Target, restriction endonuclease subunit S from Cyanobacteriota: MPITPEIQALVNRLNQELNQTEQEATEGLNIVRPLLSRFPENDRLNQFFAYFSSVLFFVEASQTRRIQNIVESISDADVTEAEIQEPGEDLSTLLGRVLEVKIEVRLIITRWEK

Starting minibinder, 92 residues: SEKEKQRKLLLKIIKASAKTRKEAKKKGEEVTYDDLMKVAENVAKEEGVPIKSKSAVSIVAYAIVLFQQFGIDMPPELQEDFLKHTLKIVSQ

Predicted complex (target, then binder):
Amino acid sequence: MPITPEIQALVNRLNQELNQTEQEATEGLNIVRPLLSRFPENDRLNQFFAYFSSVLFFVEASQTRRIQNIVESISDADVTEAEIQEPGEDLSTLLGRVLEVKIEVRLIITRWEK
Amino acid sequence: SEKEKQRKLLLKIIKASAKTRKEAKKKGEEVTYDDLMKVAENVAKEEGVPIKSKSAVSIVAYAIVLFQQFGIDMPPELQEDFLKHTLKIVSQ
Repeated sequence: MPITPEIQALVNRLNQELNQTEQEATEGLNIVRPLLSRFPENDRLNQFFAYFSSVLFFVEASQTRRIQNIVESISDADVTEAEIQEPGEDLSTLLGRVLEVKIEVRLIITRWEK
Repeated sequence: SEKEKQRKLLLKIIKASAKTRKEAKKKGEEVTYDDLMKVAENVAKEEGVPIKSKSAVSIVAYAIVLFQQFGIDMPPELQEDFLKHTLKIVSQ
């Protein structure tokens, strides 16, 4: 059974949100890295650096492993609708977490830019 | 070399931190960033190798806390990828 329109839309949305999150976290690193170079022992700057770096790893792992593994598992013509339900819920849960991270990243960057 | 000593230390810190998270999860508990920073200090003390990159250790701690928020663990097969990511980020 090919991927349903609902799953395809969810994957498309996930990739869009992950790409936006990657861009935001990269922006955060570009702001923090020069500050950290000047103040290398500042605990708060080290924490923000670590946070943005961890977000980038999360995005990479999600795109290269989690989404691809889920899509491949349900792209087989032999996959039933019952077998699609849990992977679809996993994708929806991942989307919710990505949106939470994206919002948090944006809030941090906005606070640092003022 | 010093670089290889720091790389081996960081990998041990990743493994110890993942184990600490796994043990806490069995008890229905969460680890904090501060818990994992203490794990890193203890590993460095046990190995007799000082932590040279606070940023690298902080990335390890925050990544595990972030994965915890998603309800996932860092499986062993991701640990080497995570080591490479962390070393790349701190060298930039």

The site is a helical target surface where F49, Y51, F57 and F58 lie among small residues such as A50 and S54 and charged ones such as R65. The starting binder, which serves as the current lead until displaced, meets it mainly with helices 3 and 4. All structures and outcomes here are computed, not measured.

Problem: What does L78W/V90W do in binder helix 4?

Solution: The mutant ranks about level and is not kept. W78 reaches target F57 and A61 as well as leucine's partner R65, while W90 finds no stable partner. The wider contact brings no evident gain.

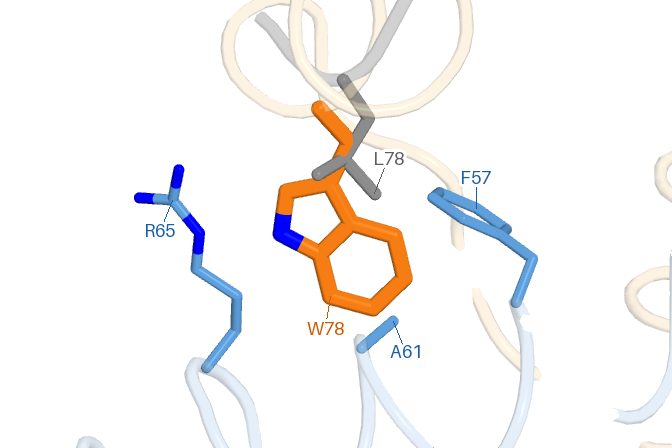
L78W beside target F57, A61 and R65, with the old side chain gray, the new one orange and target residues blue. Throughout, dashed lines are the polar contacts of just the one model drawn; the discussion ignores those that don't recur across predictions.

Problem: How does H85Y/I89Y fare in the same helix?

Solution: It ranks lower. In the current lead, H85 hydrogen-bonds to the target's S53 backbone and I89 rests against target F49 and S53. The mutant cannot be placed reliably, so its contacts offer no explanation.

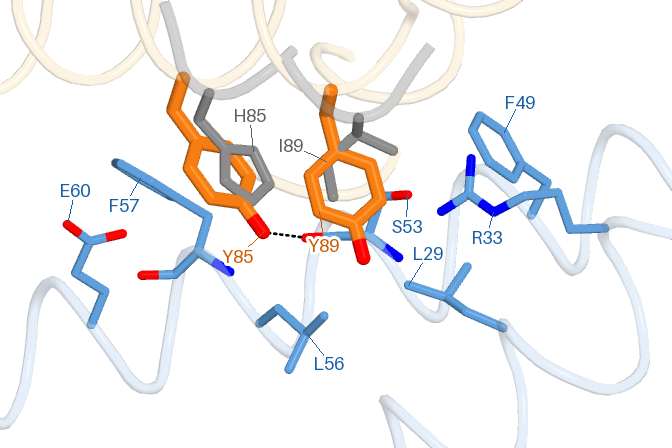
H85Y/I89Y with target F49, S53, L56 and F57.

Problem: What follows from Y62S/D81I, in helices 3 and 4?

Solution: The mutant is predicted to bind far more tightly and becomes the current lead. Y62 spans target Q47, A50 and Y51, whereas serine touches only A50. Position 81 trades a salt bridge with target R65 for contact with F57. Relief of crowding at 62 is plausible, though this pair cannot separate the replacements.

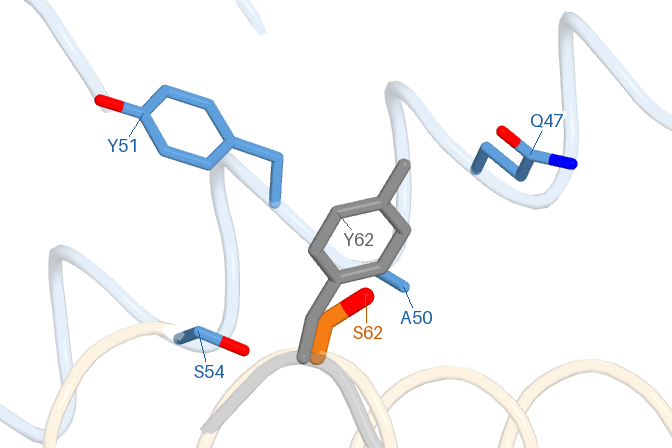
Y62S with target Q47, A50 and Y51.

Problem: What is the effect of K54Y in helix 3?

Solution: The predicted effect is negative. Lysine forms a salt bridge with target D43, while the uncharged tyrosine makes no lasting contact. Binder S55 also loses its hydrogen bond to target N46, so the charge pair probably steadies this region.

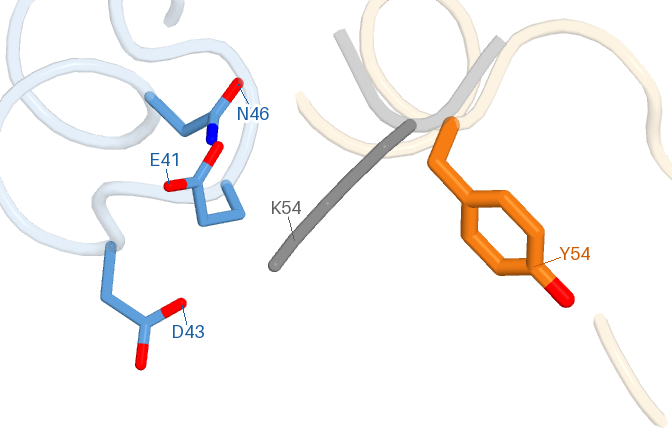
K54Y with target D43 and N46.

Problem: How does S62V/H85Y/V90D compare?

Solution: It comes out far behind in the prediction. V62 adds contact with target Y51, Y85 keeps histidine's partners, and D90 has no steady partner. Binder L78 and I81 lose touch with target F57, which may contribute.

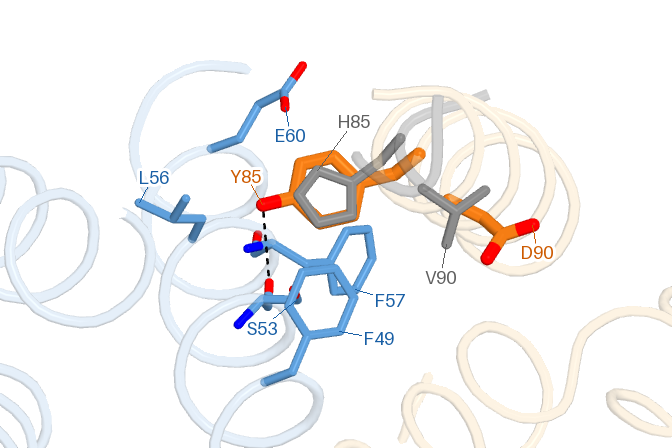
H85Y/V90D with target F49, S53 and F57.

Problem: What happens with A40G/F70M/F82L, spread over helices 2 to 4?

Solution: The mutant ranks higher and becomes the current lead. M70 preserves the contacts with target F58, R97 and V101, L82 still meets target F57, and position 40 stays off the interface. The aliphatic side chains may fit more easily than rings, but the contacts single out no cause.

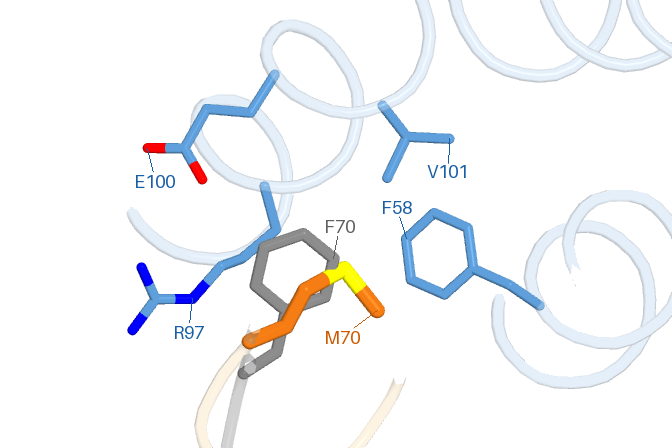
F70M with target F58, R97 and V101.

Problem: What does Y33F/L66V do in helices 2 and 3?

Solution: It is predicted to bind more weakly. Either ring at 33 touches target Q47, but the shorter V66 leaves target S54 and V55 for Y51. That lost packing may outweigh new hydrogen bonds to target S54 from neighbouring residues.

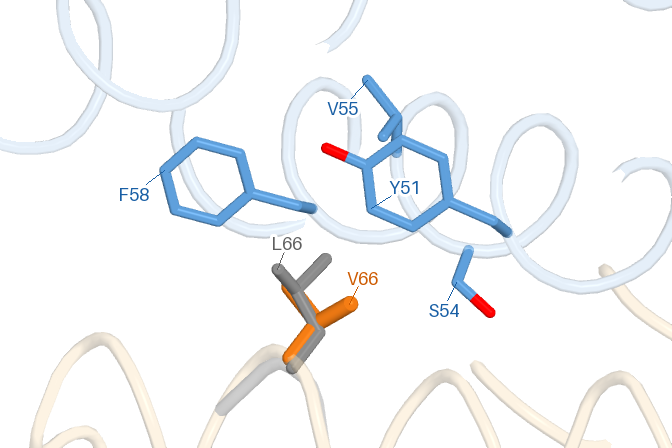
L66V with target Y51, S54 and V55.

Problem: Where does I59S/L66I/H85R rank?

Solution: It ranks far lower. S59 gives up isoleucine's contacts with target F49 and S53, and I66 loses target V55. R85 gains a salt bridge to target E60 but drops the hydrogen bond to S53. New polar contacts apparently fail to repay the lost hydrophobic packing.

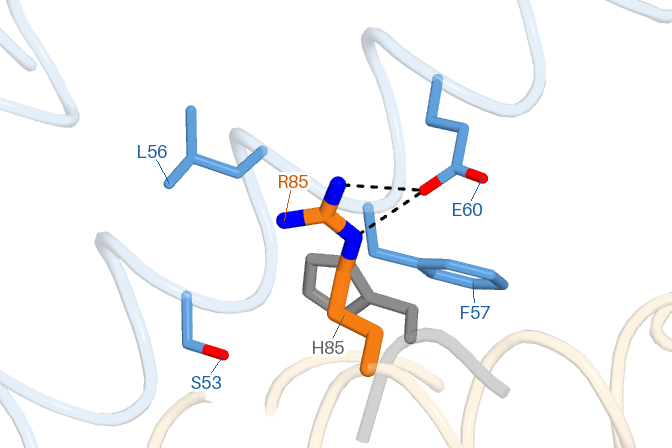
H85R with target S53, F57 and E60.

Problem: What does S62I do on its own?

Solution: It is predicted to destabilize the complex greatly. Isoleucine extends beyond target A50 to Y51 and S54, while binder Y33 separates from target Q47. This spot seems too tight for a bulky side chain, despite the added contact.

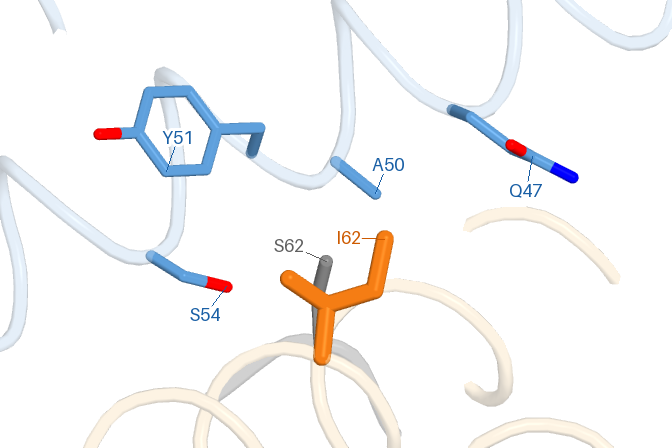
S62I with target A50, Y51 and S54.

Problem: How does M70W fare in helix 3?

Solution: The predicted effect is strongly negative. Tryptophan keeps methionine's neighbours but loses the backbone hydrogen bond to target R97. Binder L66 and I72 also part from target V55 and R66, respectively, suggesting that the large ring displaces nearby residues.

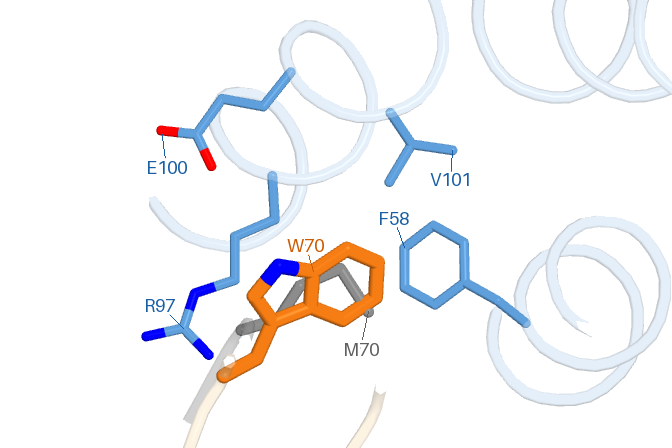
M70W with target F58, R97 and V101.

Problem: What comes of M74A/L78V, in helix 4 and the loop before it?

Solution: The mutant is predicted to bind far more weakly. Alanine loses methionine's contact with target F57, and V78 meets F57 instead of target A61 and R65. Shortening both side chains probably leaves this patch poorly covered.

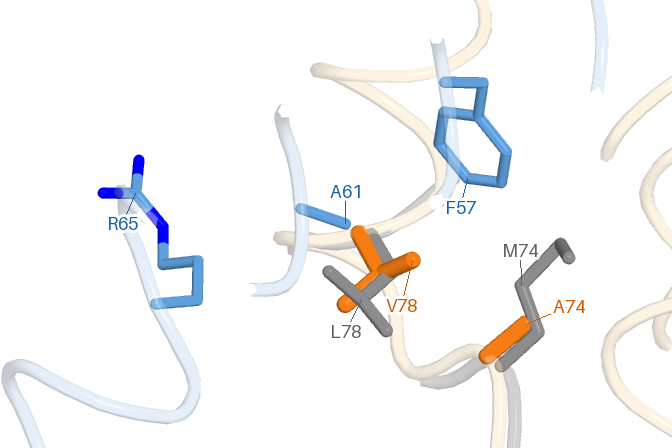
M74A/L78V with target F57, A61 and R65.

Problem: How does L66N/I72Y affect the complex?

Solution: It is predicted to destabilize it. N66 hydrogen-bonds to target S54 in place of leucine's packing against S54 and V55. In the loop, Y72 keeps target R66 but exchanges F58 for L94. Either loss of nonpolar contact could be responsible.

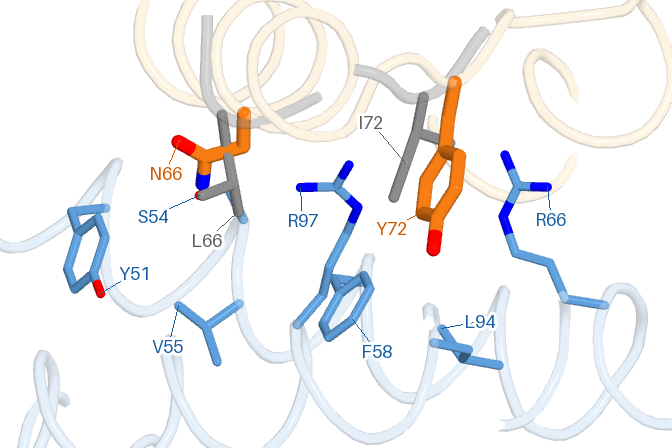
L66N/I72Y with target S54, V55, F58, R66 and L94.

Problem: What about A63R/L82F/H85M, across helices 3 and 4?

Solution: It falls far behind in the prediction. Each new side chain touches target F57, but binder M74 and I81 no longer do, perhaps because of crowding around the ring. M85 also lacks histidine's hydrogen bond to target S53.

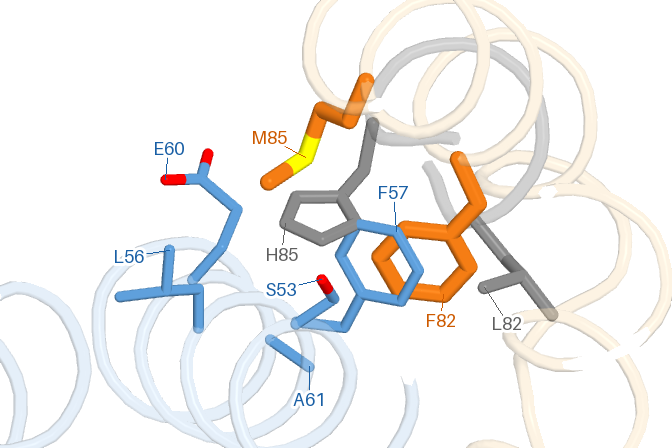
L82F/H85M with target S53, F57 and E60.

Problem: What does F67M change in helix 3?

Solution: The predicted effect is roughly neutral, and the current lead stays. Methionine retains target F57 but loses F58, which binder L66 now touches, possibly in compensation.

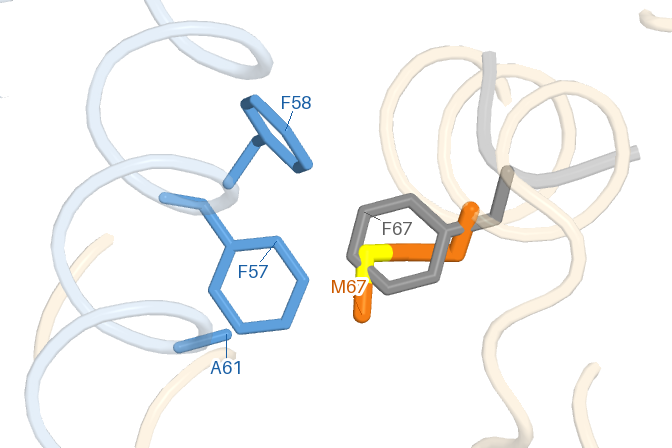
F67M with target F57 and F58.

Problem: How does S58T/S62T/L78Q perform?

Solution: It ranks lower. T58 settles against target A50, and T62 adds target Y51. The polar Q78 only grazes target A61 and R65, where leucine sits closely. Extra bulk at 62 and looser packing at 78 are both plausible causes.

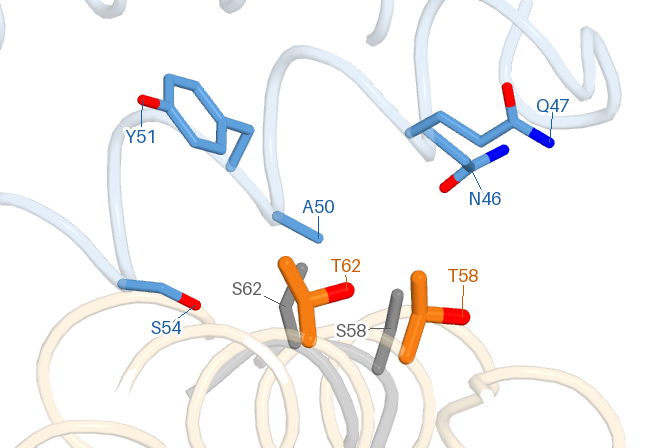
S58T/S62T with target N46, A50 and Y51.

Problem: What results from S62F/H85K?

Solution: The mutant is predicted to bind more weakly. F62 spans target Q47, A50 and Y51, as the starting tyrosine does. K85 exchanges the hydrogen bond to target S53 for a salt bridge with E60. The result fits a preference for a small residue at 62, though lysine may share the cost.

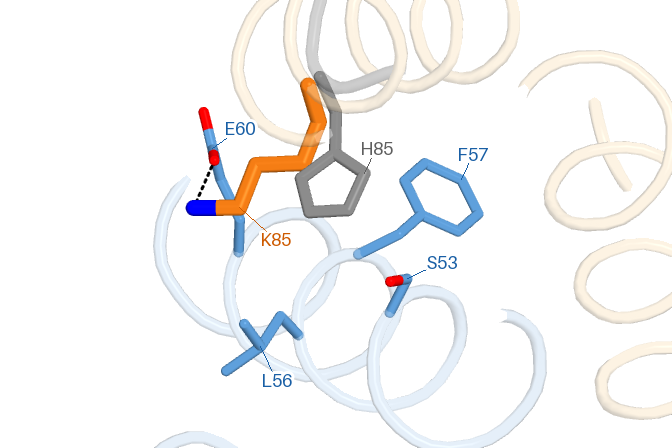
H85K with target S53, F57 and E60.

Problem: What does I81D, a return to the starting residue, do?

Solution: It comes out ahead in the prediction and becomes the current lead. Isoleucine lies against target F57, E60 and R65, whereas aspartate keeps F57 and restores the salt bridge to R65. This suggests that Y62S drives the earlier gain from Y62S/D81I.

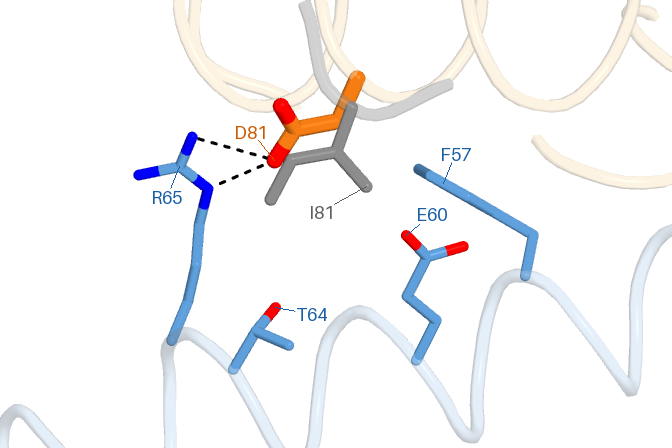
I81D with target F57, E60 and R65.

Problem: How does H85F compare?

Solution: It ranks about the same and is not carried forward. Phenylalanine lies against target S53, L56 and F57 without histidine's hydrogen bond, and binder Q92 loses its bond to target R33. A ring that fits here can apparently do without these bonds.

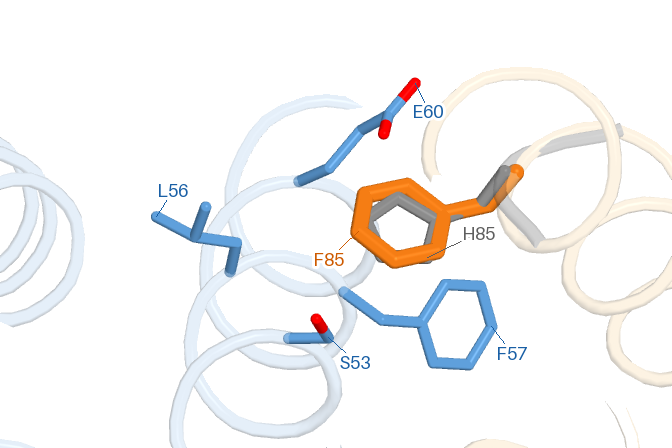
H85F with target S53, L56 and F57.

The best design overall carries A40G/Y62S/F70M/F82L, ranks far higher than the start and has a confidently predicted interface.

Its sequence: SEKEKQRKLLLKIIKASAKTRKEAKKKGEEVTYDDLMKVGENVAKEEGVPIKSKSAVSIVASAIVLFQQMGIDMPPELQEDLLKHTLKIVSQ

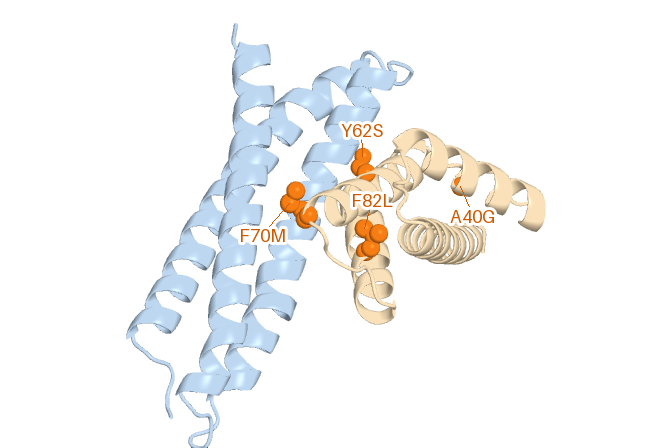
The final complex, with the target pale blue, the binder pale orange and side chains that differ from the start as orange spheres.

The predictions favor a hydrophobic binder face built on helices 3 and 4 and the loop between them. Binder I59 and I89 cover target F49 and S53, binder L66 meets target S54 and V55, and binder M70 lies against target R97 and V101. Binder F67, M74, L82 and H85 surround target F57, with methionine tolerated at 67 and phenylalanine at 85. Around this core, the favored charges are binder K54 opposite target D43 and binder D81 opposite target R65.

Binder position 62, facing target A50, does best as a small serine. The clearest things to avoid are isoleucine there, tryptophan at 70 and the loss of either salt bridge. Shorter or polar side chains at 59, 66, 74 and 78 also look unfavorable, although that evidence comes only from combined replacements.